Substitutions in a nanobody against a DC-UbP/UBTD2 domain

The target is the DC-UbP/UBTD2 N-terminal domain-containing protein from Pentapetalae.

Target sequence: MGCAGSSQAKGDGSAKKIRKPKPWKHPQPITNSQLVQLREEFWDTAPHYGGRKEIWDALRAAAEADINLAQAIVDSAGVIIQNPDMTVCYDERGAKYELPKYVLSEPTNLIQEG

Starting nanobody, numbered sequentially along the chain: QVKLEESGGGLVQAGGSLRLSCAASGRDFSTKAFGWFRQTPGKERELVAAIIGAGDITHYADSVKGRFTISRDNAKSTVYLQMNSLKPEDTAVYYCAASRLYSDNSYWGPGTQVTVSS

The two are predicted to dock like this:
């Protein structure tokens, strides 16, 4: 069910402050180059399923910046933050953008290669 | 630490152009992202443009799209903001910022004044 509890939808910019996803583990340990490959595959394919190129570009820029610059990019692009960790966002036309955690942060079981 | 210093500001007529430079020095120039921000008195700093990675990913505020271009020269440790078709509304102090892994803090330069007269 999309609605839970008795709360009303609160649909403005009140939840614009973003943060990194909470610590998470990838199903198996992966190297940095494997992570880069997963990220490239996501960014190459996700725009084909909907949304606007301009918003996808802003989301990728935000995902690859440190948190302070990412916040500035998201605010500048007019992205509507549903989840504070940026895993669910919307644009002003109502299109939904879902970002997996692996494009937003590193897993705790990343294999460290110097 | 990264130290940033902006230059290239000044007084220009509406419709004119300026090129801002942000010279970065320090041991860790290989930052992942840079941004240009601007601030007018009584307002918070706002993002103007950002450049990520090697320079193939950029973002621009709607108010400057098509007029401003951000770029970087890694060999010179410098980030640029080419500002064309300037308007009086672009008058502000422009700051360069770098994103680092350093405690969620961004590094900022001291700023350079841009004044666009009609």
């Amino acid at each position: 069910m999309g609605c839970a509890g008795s709360s009303q939808a609160k649909g403005d910019g009140s939840a614009k402050k973003i943060r990194k996803p909470k610590p998470w583990k990838h199903p198996q340990p992966i190297t940095n180059s494997q992570l880069v490959q997963l990220r490239e595959e996501f960014w190459d394919t996700a725009p084909h399923y909907g949304g606007r190129k301009e918003i996808w570009d802003a989301l990728r820029a935000a995902a690859e910046a440190d948190i302070n610059l990412a916040q500035a990019i998201v605010d500048s692009a007019g992205v509507i933050i549903q989840n504070p960790d940026m895993t669910v966002c919307y644009d002003e036309r109502g299109a939904k953008y879902e970002l997996p955690k692996y494009v937003l942060s590193e897993p705790t079981n990343l294999i460290q290669e110097g | 630490q990264v130290k940033l210093e902006e230059s290239g500001g000044g007084l220009v007529q509406a419709g004119g152009s300026l090129r801002l430079s942000c010279a970065a020095s320090g041991r860790d120039f290989s930052t992942k992202a840079f941004g240009w921000f601007r601030q007018t008195p009584g307002k918070e700093r706002e993002l103007v443009a950002a450049i990520i990675g090697a320079g193939d990913i950029t973002h621009y505020a709607d108010s400057v799209k098509g007029r401003f271009t951000i770029s970087r020269d890694n060999a010179k440790s410098t980030v640029y903001l080419q500002m064309n078709s300037l308007k009086p509304e672009d008058t502000a102090v422009y700051y360069c910022a770098a994103s680092r892994l350093y405690s969620d803090n961004s590094y900022w330069g001291p700023g350079t004044q841009v004044t666009v007269s009609s």

All structures and effects described here are predictions from a structural model, unverified by measurement.

Candidate 1. In CDR3, the binder's Ser99 rests against target Asp66 and Leu69. What does S99N do? Prediction: Binding is weaker, and the starting design remains the parent sequence. No reliable pose emerges, so new contacts are unknown. The longer amide may not fit where serine does.

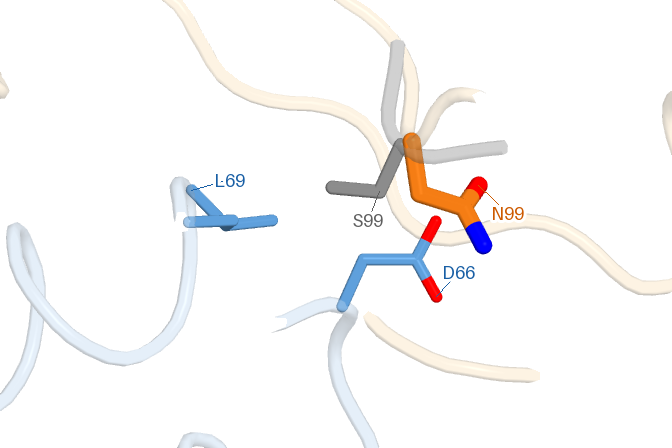
S99N near target Asp66 and Leu69, with the old side chain gray, the new one orange and target residues blue. The close-ups each come from a single predicted structure, whose polar contacts are dashed; a bond that most other predictions lack is treated as absent in the text.

Candidate 2. The binder's His59, in CDR2, lies against target Ile73, Ser76 and Ala77 and hydrogen-bonds to Ser76, while its Leu101, in CDR3, grazes target Asp66. How do H59M and L101I fare together? Prediction: They are expected to reduce affinity and are dropped. The pose is uncertain. Methionine probably cannot replace histidine's hydrogen bond, though either substitution could be responsible.

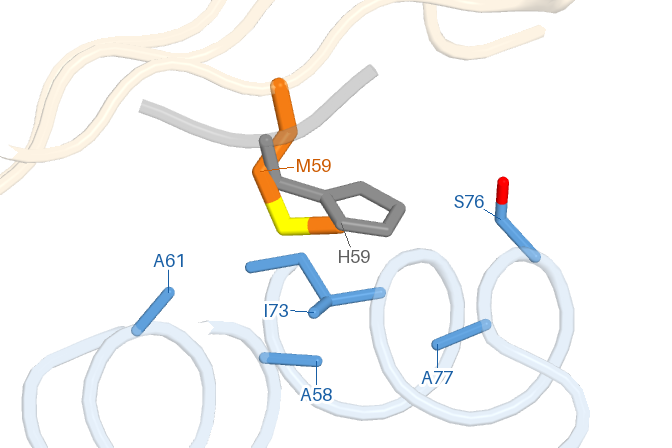
H59M near target Ile73, Ser76 and Ala77.

Candidate 3. The binder's Ala33, in CDR1, meets target Ala65, and its Ile57, in CDR2, meets target Arg60 and Ala61. What follows from A33I with I57W? Prediction: The effect is negative, and neither is kept. The model cannot place the binder reliably. Both side chains grow, and either might crowd the target.

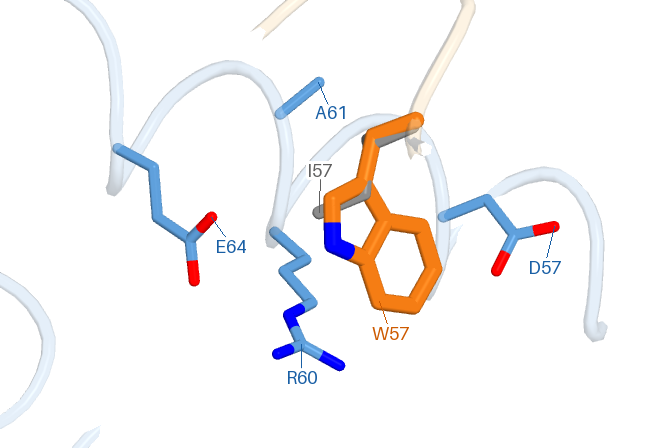
I57W near target Asp57, Arg60, Ala61 and Glu64.

Candidate 4. What happens when S99K puts a positive charge in place of the binder serine touching target Asp66 and Leu69? Prediction: It is inferior by the score and is discarded, with no dependable pose. Lysine could in principle pair with aspartate, but as with asparagine, size may be the obstacle.

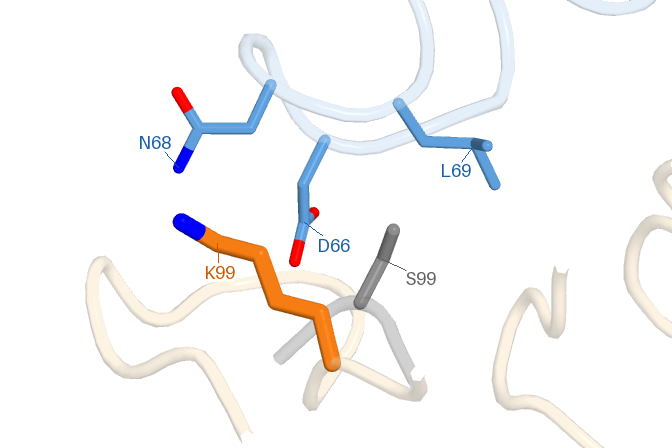
S99K near target Asp66, Asn68 and Leu69.

Candidate 5. The binder's Tyr102, in CDR3, has no lasting contact with the target. What is the effect of Y102Q? Prediction: It is expected to enhance affinity and enters the parent sequence. Glutamine makes no lasting contact either, so the contacts do not explain the gain.

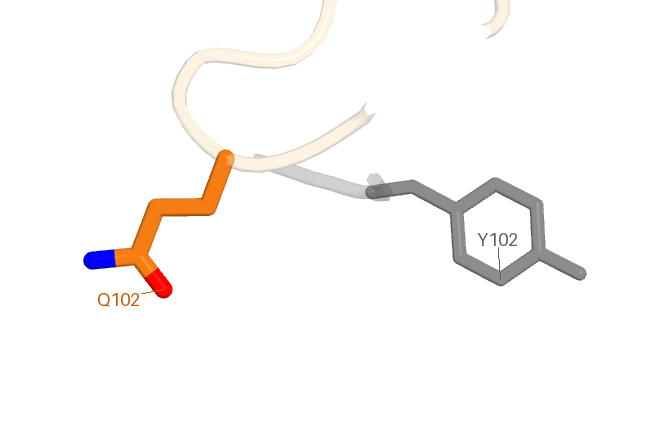
Y102Q, with no target residue near enough to be drawn.

Candidate 6. The binder's His59 hydrogen-bonds to target Ser76 beside Ile73 and Ala77, and its Leu101 now leans on target Asp66. What do H59L and L101Q do? Prediction: Binding is weaker, and both are dropped. No trustworthy pose results. Leucine, like methionine, lacks histidine's polar ring, which may matter, but position 101 again changes alongside it.

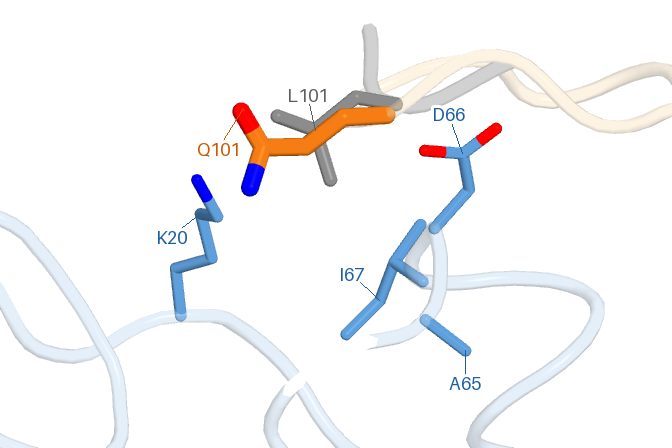
L101Q near target Ala65, Asp66 and Ile67.

Candidate 7. In CDR3, the binder's Asp104 only brushes target Asn68. How does D104S fare? Prediction: It greatly diminishes binding and is not kept. The pose is unresolved, and so light a contact hardly explains the loss. Aspartate may help shape the loop.

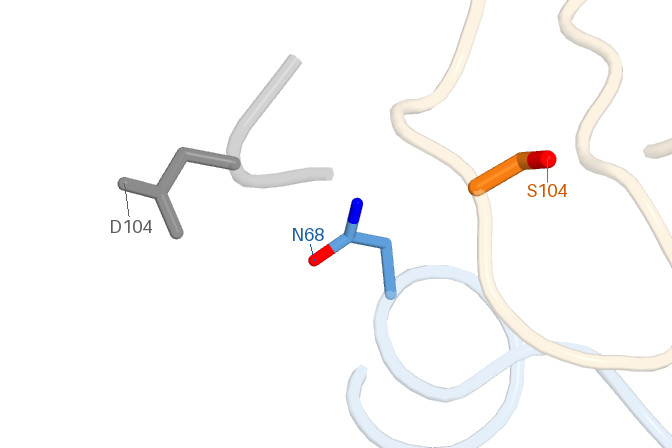
D104S near target Asn68.

Candidate 8. The binder's Ser99 sits against target Asp66 in the current parent sequence. What comes of S99R? Prediction: The effect is strongly negative, so serine stays. No credible pose is found. Together with asparagine and lysine, arginine suggests that this site has little room, whatever the charge.

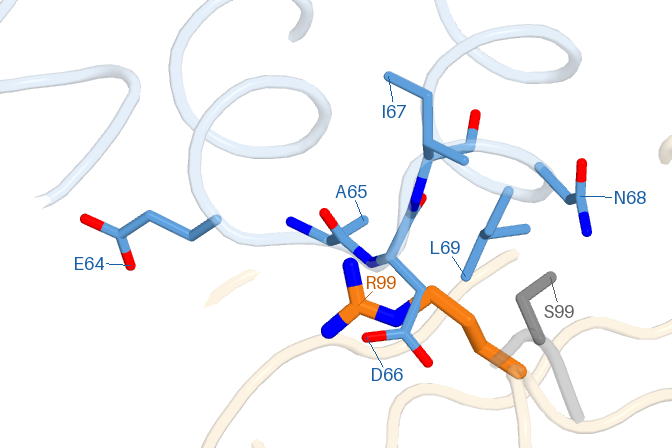
S99R near target Asp66, Asn68 and Leu69.

Candidate 9. In CDR1, the binder's Ala33 lightly touches target Ala65 and Leu69, while its Gly35 has no regular contact. What do A33M and G35V do together? Prediction: The pair is far inferior by the score and is discarded. The binder's placement is unclear. Added bulk at either position may hold the target away or disturb the nanobody's own packing.

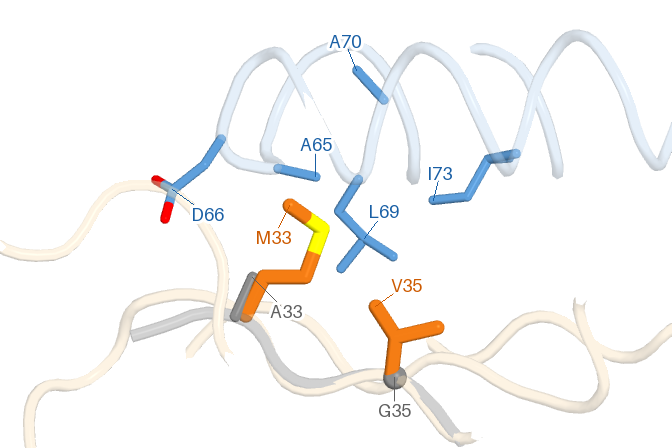
A33M and G35V near target Ala65, Asp66 and Leu69.

Candidate 10. The binder's Ala50, in CDR2, nestles against target Leu69 and Ile73. What is the result of A50Y? Prediction: Binding is much weaker, and alanine is retained. There is no reliable pose. A methyl group suits this hydrophobic patch, which probably cannot accommodate a tyrosine ring.

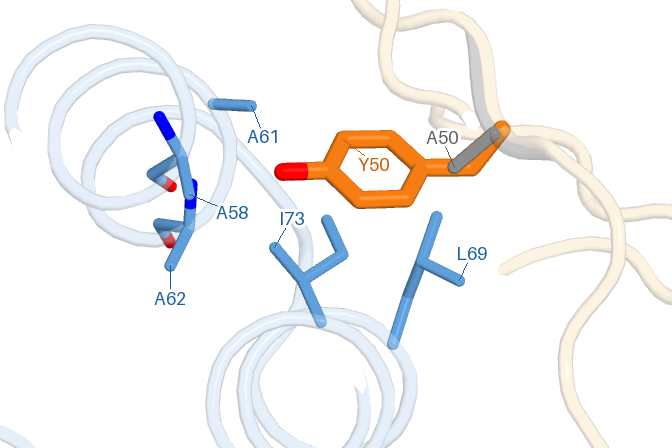
A50Y near target Ala61, Leu69 and Ile73.

Candidate 11. The binder's Ile52, in CDR2, contacts target Ala61, Glu64 and Ala65, and its Ser99 contacts target Asp66. How do I52F and S99A perform? Prediction: They are expected to reduce affinity sharply, and neither is carried forward. The pose is uncertain. Phenylalanine may be too bulky, or the serine hydroxyl may be needed; this candidate cannot separate the two.

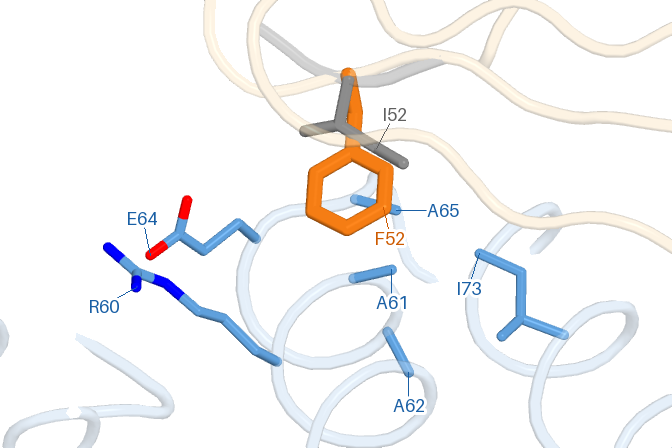
I52F near target Ala61, Glu64 and Ala65.

Candidate 12. In CDR3, the binder's Ser106 just reaches target Asn68. What does S106T change? Prediction: The effect is positive, and the substitution joins the parent sequence. Thr106 hydrogen-bonds to target Asp66. Threonine keeps the hydroxyl, and its extra methyl group may help orient it.

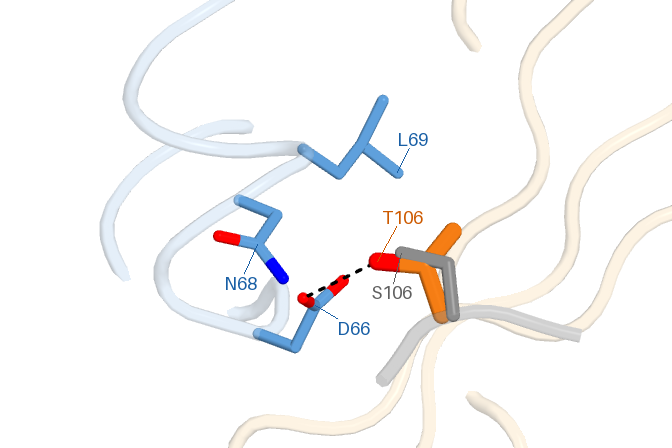
S106T near target Asp66, Asn68 and Leu69.

Candidate 13. The binder's Ile52 now lies against target Arg60, Ala61 and Glu64, and its Leu101 also touches Glu64. What follows from I52G with L101P? Prediction: They boost binding greatly, and both enter the parent sequence. Gly52 only skims target Glu64, while Pro101 keeps its contact there. The backbones of binder Gly53 and Ala54 now hydrogen-bond to Glu64, and that of binder Arg100 to the target's Asp66 backbone. Removing isoleucine may let CDR2 approach the carboxylate, and proline may steady CDR3, but neither is tested alone.

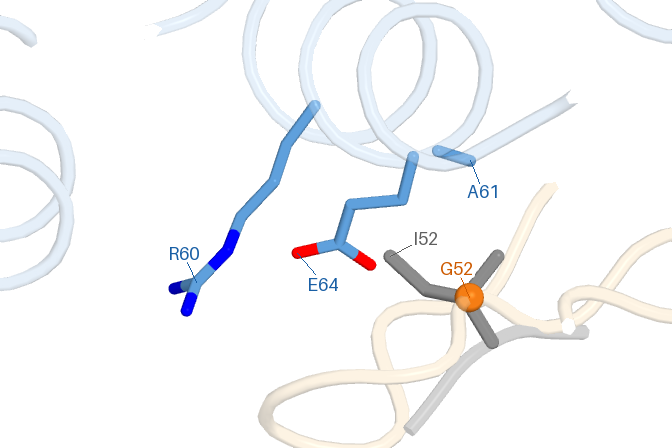
I52G near target Arg60, Ala61 and Glu64.

Candidate 14. The binder's Gly55, in CDR2, grazes target Arg60, and its Thr106 now hydrogen-bonds to target Asp66 and Asn68. What do G55S and T106N do? Prediction: Binding is stronger, and both are carried forward. Ser55 hydrogen-bonds to target Arg60 and Glu64, with its backbone also engaging Glu64. Asn106 lies against target Asn68 and hydrogen-bonds to it and to the Leu69 backbone. Some CDR3 contacts lapse, including Arg100's bond to the target backbone, while binder Leu47 reaches target Ser76. The new polar bonds probably outweigh the losses, although the credit cannot be divided.

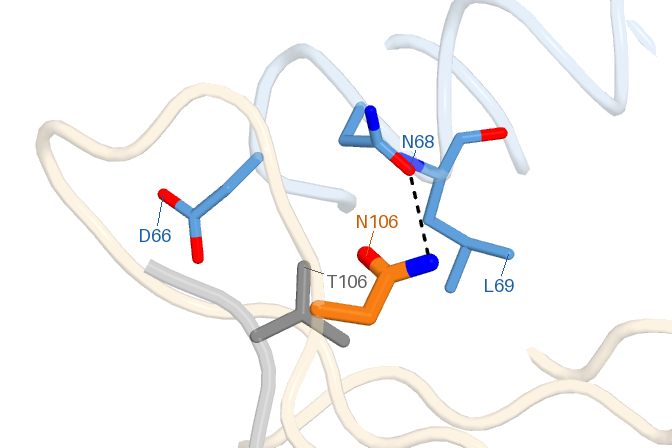
T106N near target Asp66, Asn68 and Leu69.

Candidate 15. The binder's Ile57 rests on target Asp57, Arg60 and Ala61. How does I57Y fare? Prediction: It is far inferior by the score, so isoleucine stays. The binder shifts, taking Tyr57 to target Ser76 and Ala77 and pulling binder Leu47 and Ala50 off target Ile73. As the earlier tryptophan candidate also suggests, an aromatic ring may not fit the original site.

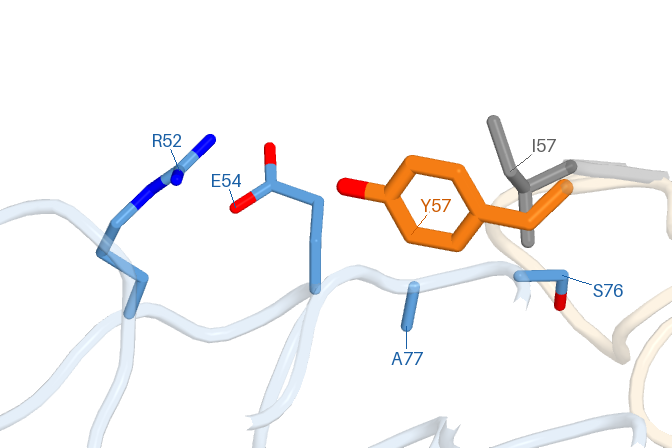
I57Y with target Arg52, Glu54, Ser76 and Ala77.

Candidate 16. The binder's Ala33 contacts target Ala65, and its Gly35 brushes target Leu69. What is the effect of A33I with G35Q? Prediction: It is strongly negative, and both are dropped. In a shifted pose, Ile33 meets target Glu64, and Gln35 hydrogen-bonds to target Asp66 and touches Leu69. However, the binder's framework Phe37 leaves target Leu69 and Ala72, and its Leu47 also leaves Ala72. The added bulk probably costs more in hydrophobic packing than the new contacts repay.

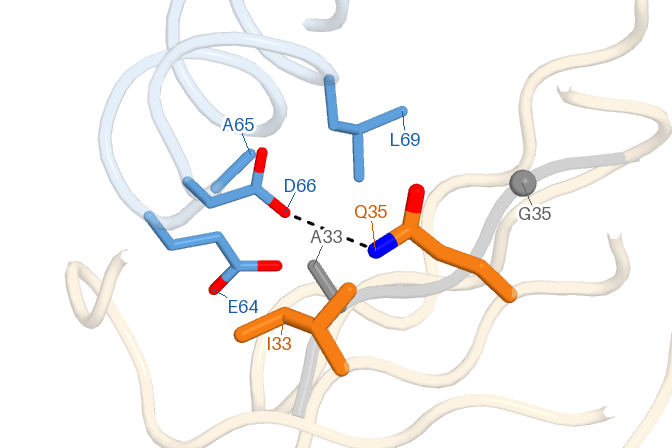
A33I and G35Q near target Glu64, Ala65, Asp66 and Leu69.

The best design overall is candidate 14, which carries I52G, G55S, L101P, Y102Q and S106N. Its interface is modelled with confidence, and its predicted binding is much stronger than that of the starting nanobody.

Final sequence: QVKLEESGGGLVQAGGSLRLSCAASGRDFSTKAFGWFRQTPGKERELVAAIGGASDITHYADSVKGRFTISRDNAKSTVYLQMNSLKPEDTAVYYCAASRPQSDNNYWGPGTQVTVSS

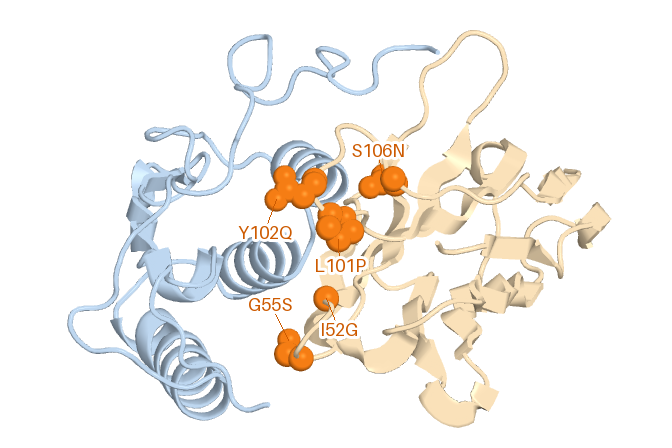
The final complex, with the target pale blue, the binder pale orange and side chains that differ from the start as orange spheres.

The predictions favor a binder that covers the target's helical patch of Leu69, Ala72 and Ile73 with hydrophobic side chains, here Phe37, Leu47 and the small Ala50. Beside them, binder Ile57 fits against target Arg60 and Ala61, and binder His59 offers both packing and a hydrogen bond to target Ser76.

Around the target's Glu64, Asp66 and Asn68, they favor compact residues and hydrogen bonds. In CDR2, that means Gly52, the backbone of positions 53 to 55, and the Ser55 hydroxyl. In CDR3, it means Ser99 and Pro101 against target Asp66, and Asn106 and the Asp104 backbone bonding to target Asn68. Aspartate at binder position 104 and glutamine at 102 are also preferred, for reasons the contacts leave open.

The predictions disfavor aromatic rings at binder positions 50 and 57, anything longer than serine at 99, and serine at 104. With less certainty, because these substitutions appear only in pairs, they also disfavor added bulk at 33, 35 and 52 and nonpolar replacements for His59.